Side-chain replacements in a nanobody directed at a clostridial ABC transporter domain

The target is an ABC transporter domain-containing protein from Clostridia, and the sequence may represent a single domain.

Target sequence: MDGMQIKNVKKIYDKNQKNEKCVLNDVSFEIKKGEMVAVIGKSGSGKSTLLHILGCMDTISSGTYYLDGIQVDSLSNKKQAELRSSKIGFILQDFGLLSDDTVLENVILPMMFDRTNLAKVKEKAVEKLKLVGMEKQLHQKVATLSGGEKQRVAIARALVKDPDYILADEPTGALDTENAKMFMEQLHKLHRMGKTIVMVTHDLELAKECERMLKIVDGNVR

Starting nanobody (VHH): QVQLQESGGGLVQAGGSLRLSCAASGSNLRRVLFGWYRQAPGKEREQVAGIDYFGDEKYADSVKGRFTISRDNDTVYLQMNSLKPEDTAVYYCAAFILRVGDDLYILEYWGQGTQVTVSS

This is the structural model for those sequences.
């Protein structure tokens, strides 16, 4: 069964300790493959925790999580990392680019295990940079890029291993209004290409641009 | 320039465990792909495990489920459990950096190696 299915999921930090905190409390929902979904809620509601669980970057405390029919919670940490590496492209709030490195050096980072075929590594990186309109800036250092150019490099890096899922964690929080709009246009483009998009945001206007919203209140989805 | 120094090798009985460490120093360590390789007498050097900038891990089939690579800042570890006599080898830490010139190229750095011997 394609997509993401979360069933009766809890996430508890410091379980059975004095400072135990339940961040997700009995969460159930599904995201169909090809959807564009916003996750909204107040600061501290569990939005980023949920996104990290969906992206196989954090584990659940109880319940089940299926990704494309694979039961993620039954996998070892190593197998979850393999799943994350092949299926998930992640876009960070500050983009997480290495400012002193070039555009190409940033985009090839996810492909370091493919280093035995450098021509293929470069070909894939250039392909994704063409998709976002950055193919002429391969050798330019990221520090010299505009905010809009940095976002395009981050998108290309997230795409370079051809993930089915794009997960974005507050991706416009460091952007002005114009650059946030341009970023959303890029996400819509990826969605039209068939990617499944999950975006965490506190901005309701951006959330309304998605097909569906999942609201988290005190660790519960509504 | 990257320098690598392995430690933690030794003699262990079959079924036992060892933890190898690799201290890395130098420049450009942020974007390094680290790996553990091994070479048994009379055999070619083979990759055992790797860990990239994002923390993603890769393993040879022969060690899957028994060995775990990890990284803490500039130190890379290989936890080896359920050791078998066929795991006997010199273990090398390696660092790889993809660089961009006219085309992509690789800078490779290797440690001196540490002996692991697994007795039956």
């Amino acid at each position: 069964m394609d997509g993401m299915q979360i069933k009766n999921v809890k996430k508890i930090y410091d379980k059975n300790q004095k400072n135990e905190k339940c961040v997700l409390n009995d969460v159930s929902f599904e995201i169909k493959k090809g959807e564009m979904v916003a996750v909204i809620g107040k600061s501290g509601s569990g939005k980023s925790t949920l996104l990290h669980i969906l992206g196989c970057m954090d584990t659940i405390s109880s319940g089940t999580y299926y990704l494309d029919g694979i039961q993620v919670d039954s996998l070892s940490n190593k197998k979850q990392a393999e799943l994350r590496s092949s299926k998930i492209g992640f876009i960070l709030q500050d983009f997480g680019l290495l400012s002193d490195d070039t555009v190409l050096e940033n985009v090839i980072l996810p492909m370091m295990f493919d280093r035995t075929n450098l021509a293929k590594v470069k070909e894939k990186a250039v392909e994704k940079l063409k998709l976002v309109g950055m193919e002429k800036q391969l050798h330019q250092k990221v520090a010299t890029l505009s905010g809009g150019e940095k976002q395009r490099v981050a998108i290309a890096r997230a795409l370079v291993k051809d993930p089915d899922y794009i997960l974005a964690d507050e991706p416009t929080g460091a952007l002005d209004t114009e650059n946030a709009k341009m970023f959303m246009e890029q996400l819509h483009k990826l969605h039209r290409m068939g990617k499944t998009i999950v975006m965490v945001t506190h901005d309701l206007e951006l959330a309304k641009e998605c097909e569906r919203m999942l609201k988290i209140v005190d660790g519960n989805v509504r | 320039q990257v320098q690598l120094q392995e430690s933690g090798g030794g003699l262990v009985q079959a079924g036992g465990s060892l933890r190898l460490s690799c201290a890395a120093s130098g420049s450009n360590l942020r974007r390094v792909l680290f790996g553990w390789y091994r070479q048994a007498p009379g055999k070619e050097r083979e990759q055992v495990a790797g860990i990239d900038y994002f923390g993603d891990e890769k393993y040879a089939d022969s060690v899957k489920g028994r060995f775990t690579i990890s990284r803490d800042n500039d130190t890379v570890y290989l936890q080896m459990n359920s050791l078998k006599p066929e795991d006997t080898a010199v273990y090398y830490c390696a660092a790889f950096i993809l660089r961009v010139g006219d085309d992509l190229y690789i800078l490779e750095y290797w440690g001196q190696g540490t002996q692991v011997t697994v007795s039956s």

Numbering is sequential along each chain and follows no antibody scheme. The target site spans helices and loops, with nonpolar residues (Leu98, Leu104, Ile108, Leu109, Met112, Phe113, Leu118) among acidic (Asp101, Glu105) and basic ones (Lys78, Arg84, Arg115, Lys122).

All structures and outcomes are computed, not measured. Each variant is made from and compared with the incumbent, the best design so far, and every replacement is in the binder.

1. Judged against the starting design, the p.Arg31Ser variant has a looser predicted hold on the target. Binder Arg31, in CDR1, forms salt bridges with target Asp101 and Glu105, whereas the variant cannot be placed reliably. Serine lacks arginine's charge and reach, which may matter in this background.

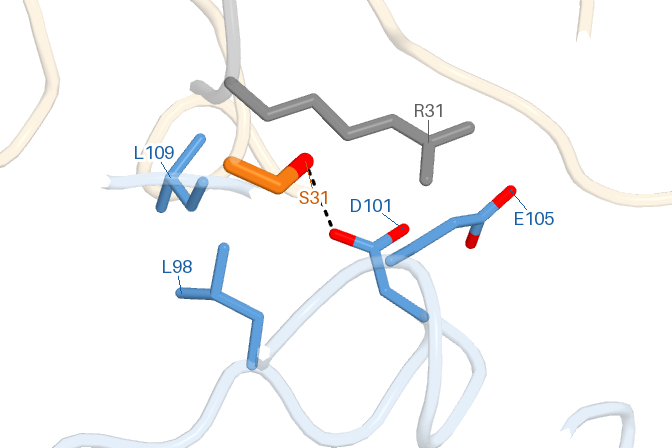
The p.Arg31Ser replacement near target Asp101 and Glu105, with the old side chain gray, the new one orange and target residues blue. Here and below, any dashes link polar atoms that lie close in one sampled model; the description keeps to bonds found in a majority of the models.

2. Once p.Asp56Glu is made in CDR2, the modelled interaction is essentially preserved. Aspartate pairs with target Arg84; the longer glutamate instead hydrogen-bonds to target Ser85 and lies against Phe113. The new contacts apparently offset the lost salt bridge, and the incumbent stands.

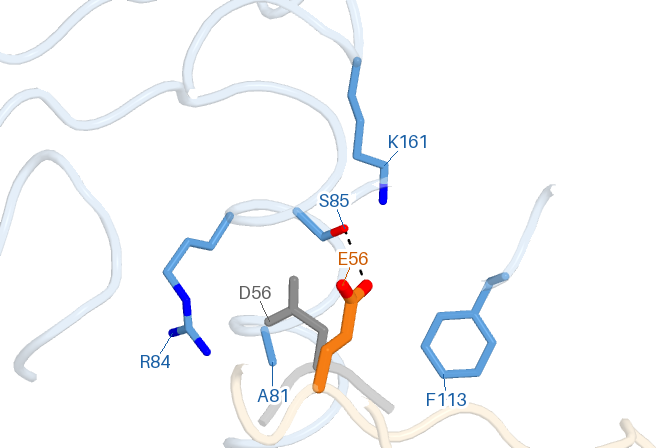
The p.Asp56Glu replacement with target Arg84, Ser85 and Phe113.

3. This variant combines p.Leu104Arg and p.Ile106Asn in CDR3. Predicted affinity: greatly worsened. In the incumbent, binder Leu104 rests against target Ile108, Leu118, Val121 and Lys122, and binder Ile106 against Arg115 and Leu118. No dependable binding geometry emerges for the variant. Polar groups probably suit this largely nonpolar patch poorly, although the two effects cannot be separated.

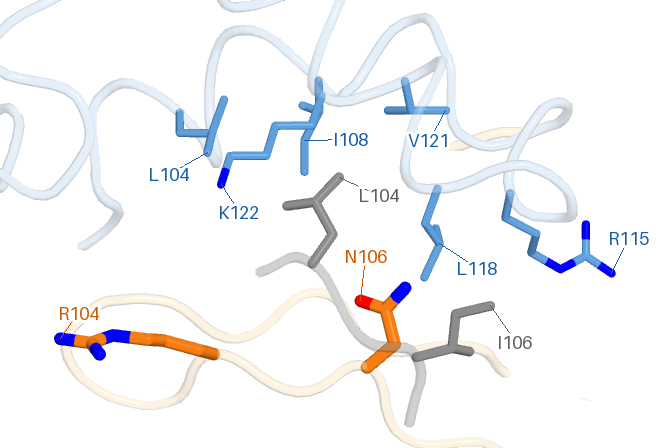
The p.Leu104Arg and p.Ile106Asn replacements, overlaid on the earlier design's pose, with target Ile108, Arg115, Leu118 and Lys122.

4. Here p.Val100Ala, in CDR3, raises predicted binding. Alanine keeps valine's contacts with target Leu104 and Glu105 and adds a backbone hydrogen bond to Glu105. The smaller side chain plausibly lets the loop settle closer to the helix. This variant becomes the incumbent.

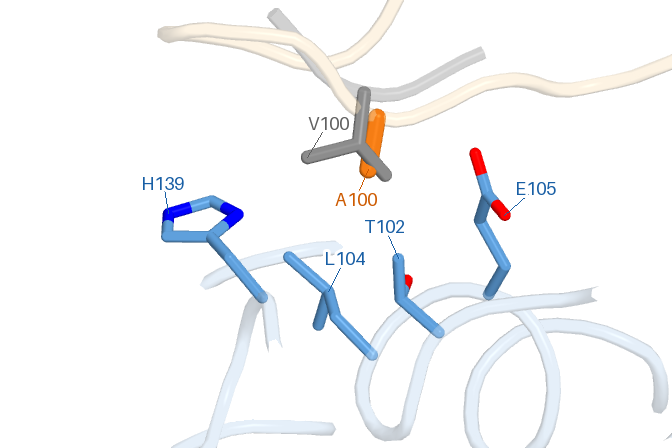
The p.Val100Ala replacement with target Leu104 and Glu105.

5. With p.Arg31Ser and p.Leu98Ile together, the modelled hold is firmer than the incumbent's. Binder Ser31 gives up arginine's salt bridge to target Asp101 and only grazes the surface. In CDR3, binder Ile98 retains leucine's contacts with target Ile108, Met112 and Leu118 and also reaches Arg115. Binder Arg30, Lys64 and Arg99 gain packing against target Leu98, Lys78 and Glu105, respectively.

Neither replacement can be credited alone, but the contrast with variant 1 suggests that the need for binder Arg31 depends on the CDR3 sequence. Both are carried forward, alongside Ala100.

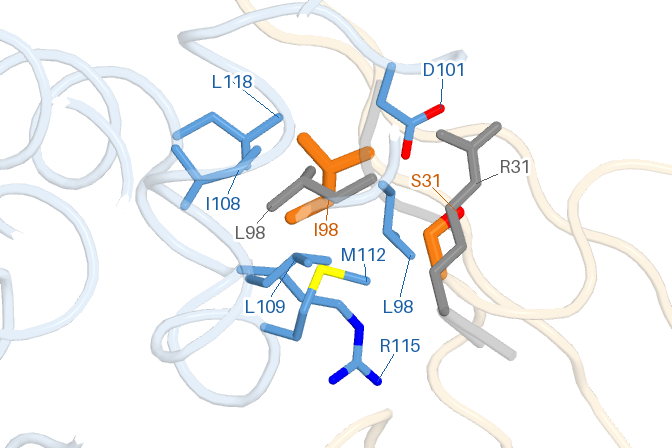
The p.Arg31Ser and p.Leu98Ile replacements with target Asp101, Ile108, Met112 and Arg115.

6. Once p.Ala100Ser and p.Leu104Ile are made, the predicted interaction is undermined. Serine adds hydrogen bonds to target Thr102 and Glu105, but both new residues lose touch with target Leu104. Binder Ile98, Arg99 and Ile106 also shed contacts. The added hydrogen bonds apparently fail to compensate for looser packing along CDR3, and the pair is dropped.

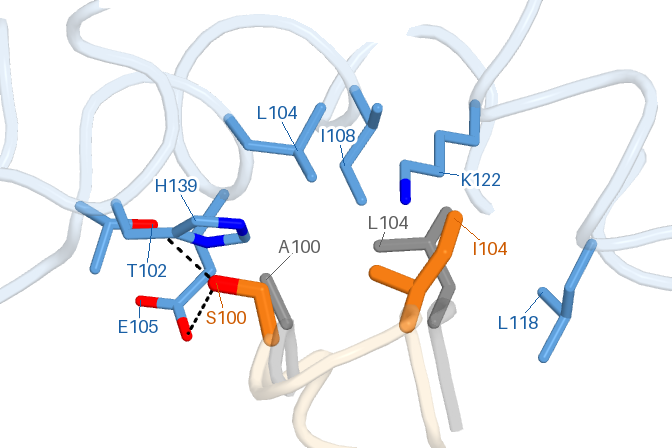
The p.Ala100Ser and p.Leu104Ile replacements with target Thr102, Leu104, Glu105 and Leu118.

7. The replacement is p.Phe54Tyr, in CDR2. Computed affinity: worsened. Phenylalanine sits against target Leu109, Pro110 and Arg157. Tyrosine no longer contacts Arg157, and binder Lys64 parts from target Lys78. The hydroxyl finds no hydrogen-bond partner on the target and may displace the ring, so phenylalanine stays.

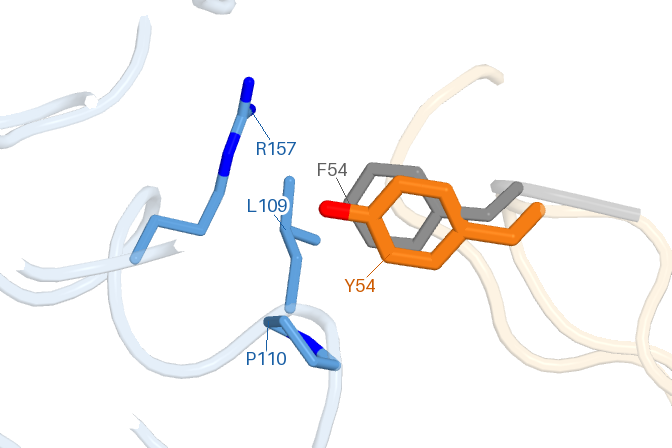
The p.Phe54Tyr replacement with target Leu109, Pro110 and Arg157.

8. Here p.Asp56His with p.Lys58Trp, both in CDR2, sharply lowers predicted binding. Histidine trades the salt bridge with target Arg84 for a hydrogen bond and packing, while tryptophan, like lysine, lies on target Phe113. Elsewhere, binder Tyr37 loses its hydrogen bond to target Arg115, Asp103 its salt bridge to target Lys122, and Lys64 its contact with target Lys78. Such scattered losses suggest that the added bulk shifts the whole nanobody.

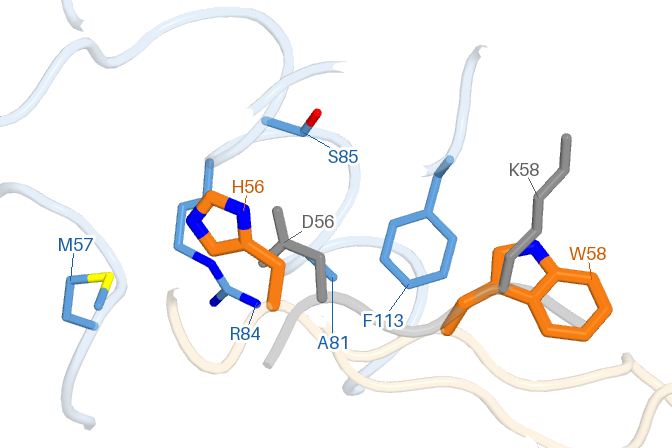
The p.Asp56His and p.Lys58Trp replacements with target Arg84 and Phe113.

9. Relative to the incumbent, the variant carrying p.Asp52Gly and p.Ala100Tyr has a far looser predicted hold. Its position on the target is uncertain. Glycine removes a CDR2 side chain that meets target Phe113, and tyrosine puts a large ring where alanine nestles against target Leu104 and Glu105. Crowding there would fit variant 4, but either replacement could be responsible.

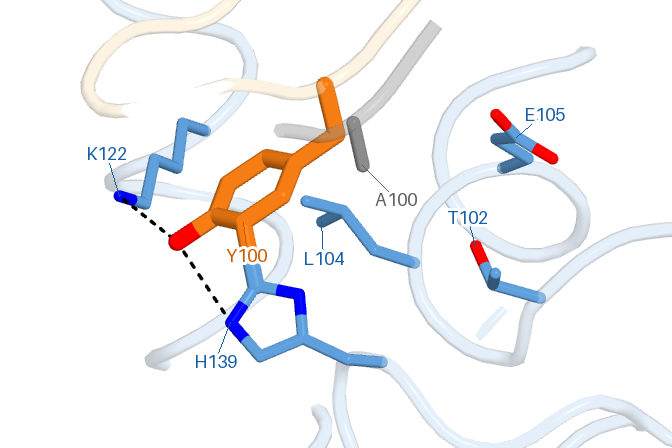
The p.Ala100Tyr replacement with target Leu104 and Glu105.

10. Once p.Ser31Tyr and p.Ile106Trp are made, the modelled interaction is severely undermined. Tyrosine leans on target Leu98, which serine only brushes, and tryptophan adds target Met112 to isoleucine's contacts with Arg115 and Leu118. Binder Arg99 loses its packing against target Glu105. The contacts alone do not account for so large a decline; one or both rings may be too bulky.

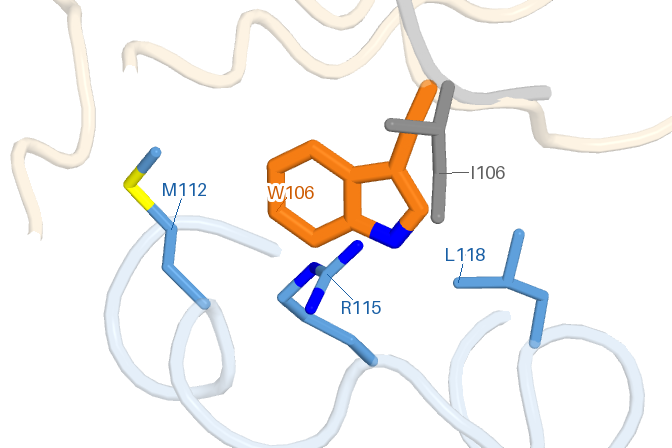
The p.Ile106Trp replacement with target Met112, Arg115 and Leu118.

11. The replacement is p.Lys58Arg. Predicted affinity: maintained. Arginine keeps lysine's contact with target Phe113 but brings its positive charge near target Lys161, and binder Lys64 leaves target Lys78. Either long, basic side chain appears adequate here, and the incumbent is unchanged.

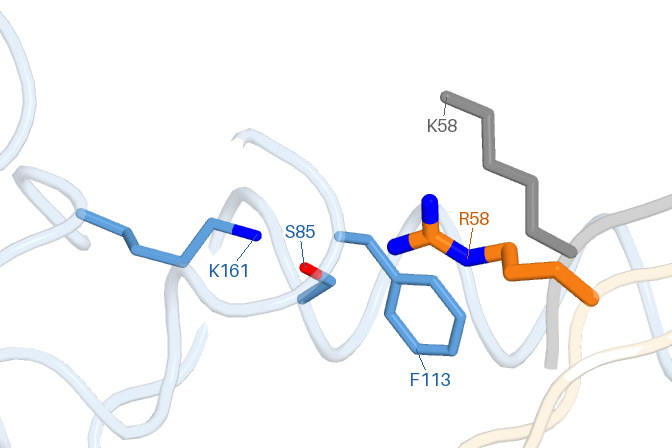
The p.Lys58Arg replacement with target Phe113 and Lys161.

12. Here p.Ser31Leu with p.Tyr59Asp lowers computed binding. Leucine makes fuller contact than serine with target Leu98, Asp101 and Leu109. In CDR2, aspartate replaces tyrosine's packing against target Lys78 with a salt bridge. Binder Lys64 moves away from that lysine, and binder Arg99 loses its packing against target Glu105. Burying an acid's charge or removing the ring may cost more than the salt bridge returns, but neither replacement is isolated.

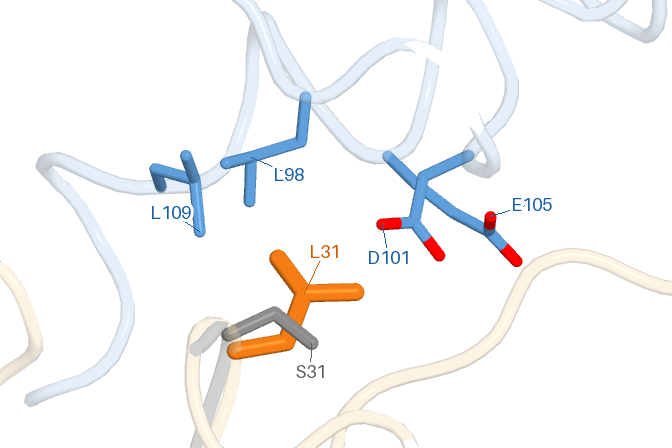
The p.Ser31Leu replacement with target Leu98, Asp101 and Leu109.

13. Judged against the incumbent, the p.Ile106Leu variant's predicted hold is neither firmer nor looser. Leucine stays against target Arg115 but lacks isoleucine's contact with Leu118. That contact seems dispensable when size and nonpolar character are conserved. Isoleucine is retained.

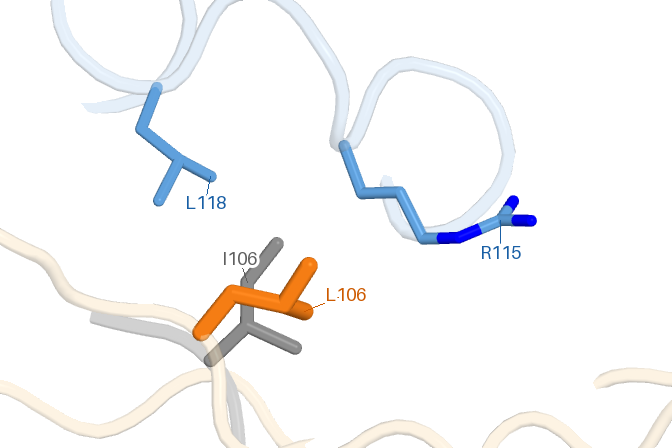
The p.Ile106Leu replacement with target Arg115 and Leu118.

14. Once p.Tyr59Gln and p.Leu104Val are made, the predicted interaction is greatly weakened. The variant has no trustworthy placement. Glutamine removes the ring beside target Lys78, and valine may be too short to span target Leu104, Ile108, Leu118, Val121 and Lys122 as leucine does. Their separate contributions are unknown.

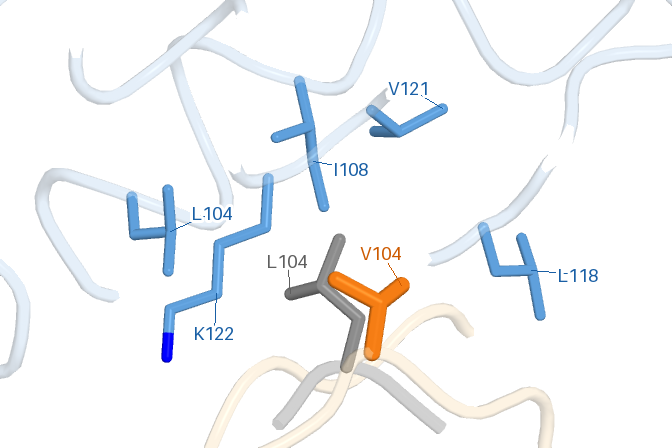
The p.Leu104Val replacement with target Leu104, Ile108, Leu118, Val121 and Lys122.

15. This variant combines p.Val32Ala, in CDR1, with p.Lys58Arg. Modelled affinity: improved. Arginine again lies on target Phe113, near Lys161, and neither valine nor alanine at binder position 32 touches the target consistently. Since p.Lys58Arg alone is neutral in variant 11, the gain appears to require p.Val32Ala, alone or with the arginine. The contacts do not explain it, though an effect on loop shape is possible. Both replacements enter the incumbent.

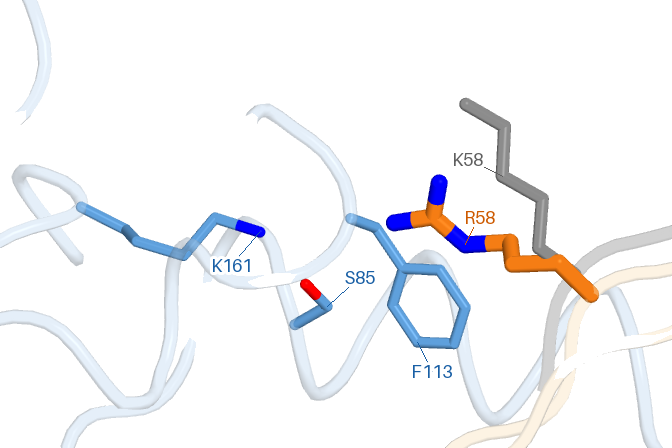
The p.Lys58Arg replacement with target Ser85, Phe113 and Lys161.

16. Here p.Arg99Glu, in CDR3, lowers predicted binding. Arginine forms salt bridges with target Asp101 and Glu105, whereas glutamate makes only marginal contact with Glu105. Reversing the charge probably turns attraction into repulsion, and arginine is kept.

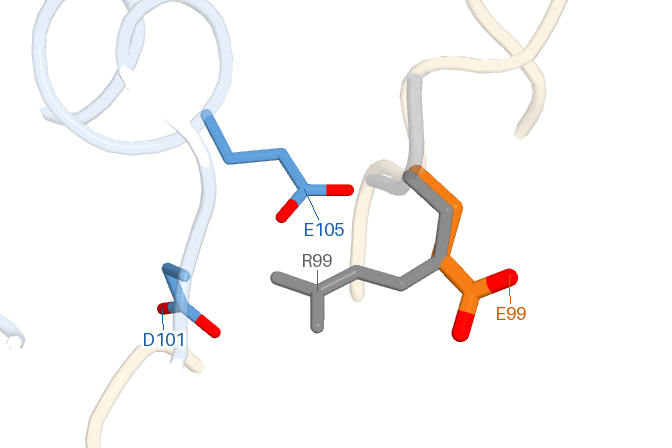
The p.Arg99Glu replacement with target Asp101 and Glu105.

The best design overall is variant 15, which carries p.Arg31Ser, p.Val32Ala, p.Lys58Arg, p.Leu98Ile and p.Val100Ala. Its interface is modelled with confidence, and it is predicted to bind far better than the starting nanobody.

Final sequence: QVQLQESGGGLVQAGGSLRLSCAASGSNLRSALFGWYRQAPGKEREQVAGIDYFGDERYADSVKGRFTISRDNDTVYLQMNSLKPEDTAVYYCAAFIIRAGDDLYILEYWGQGTQVTVSS

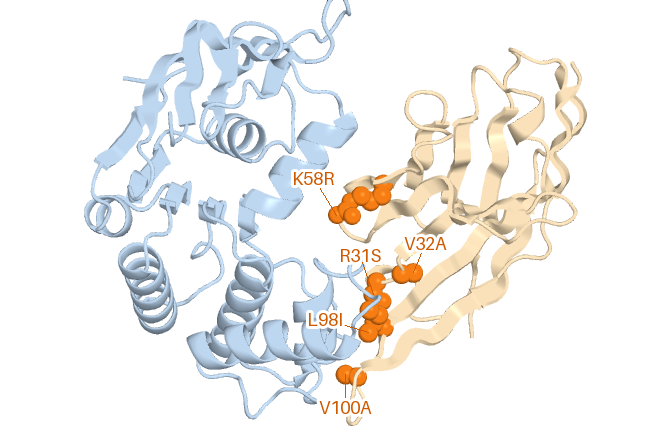
The final complex, with the target pale blue, the binder pale orange and side chains that differ from the start as orange spheres.

For this target, the predictions favor a CDR3 that fits closely with moderate-sized nonpolar side chains. These are isoleucine at binder position 98 against target Ile108 and Met112, leucine at 104 against target Leu118 and Val121, and isoleucine or leucine at 106 against target Arg115. Position 100 does best with alanine, its backbone bonded to target Glu105, and position 99 with a positive charge facing target Asp101 and Glu105.

In CDR2, the predictions favor phenylalanine at 54 against target Leu109 and Pro110, while accepting either acid at 56 and either lysine or arginine at 58. Small residues at 31 and 32 suit CDR1, though serine at 31 succeeds only with the altered CDR3. Binder Tyr37 and Asp103 maintain polar links to target Arg115 and Lys122 but are never varied.

The clearest changes to avoid are tyrosine at 54 and glutamate at 99. On the weaker evidence of paired replacements, the predictions also disfavor large rings at 31, 56, 58, 100 and 106, polar residues at 104 and 106, branching near the backbone at 104, and loss of Asp52 or Tyr59.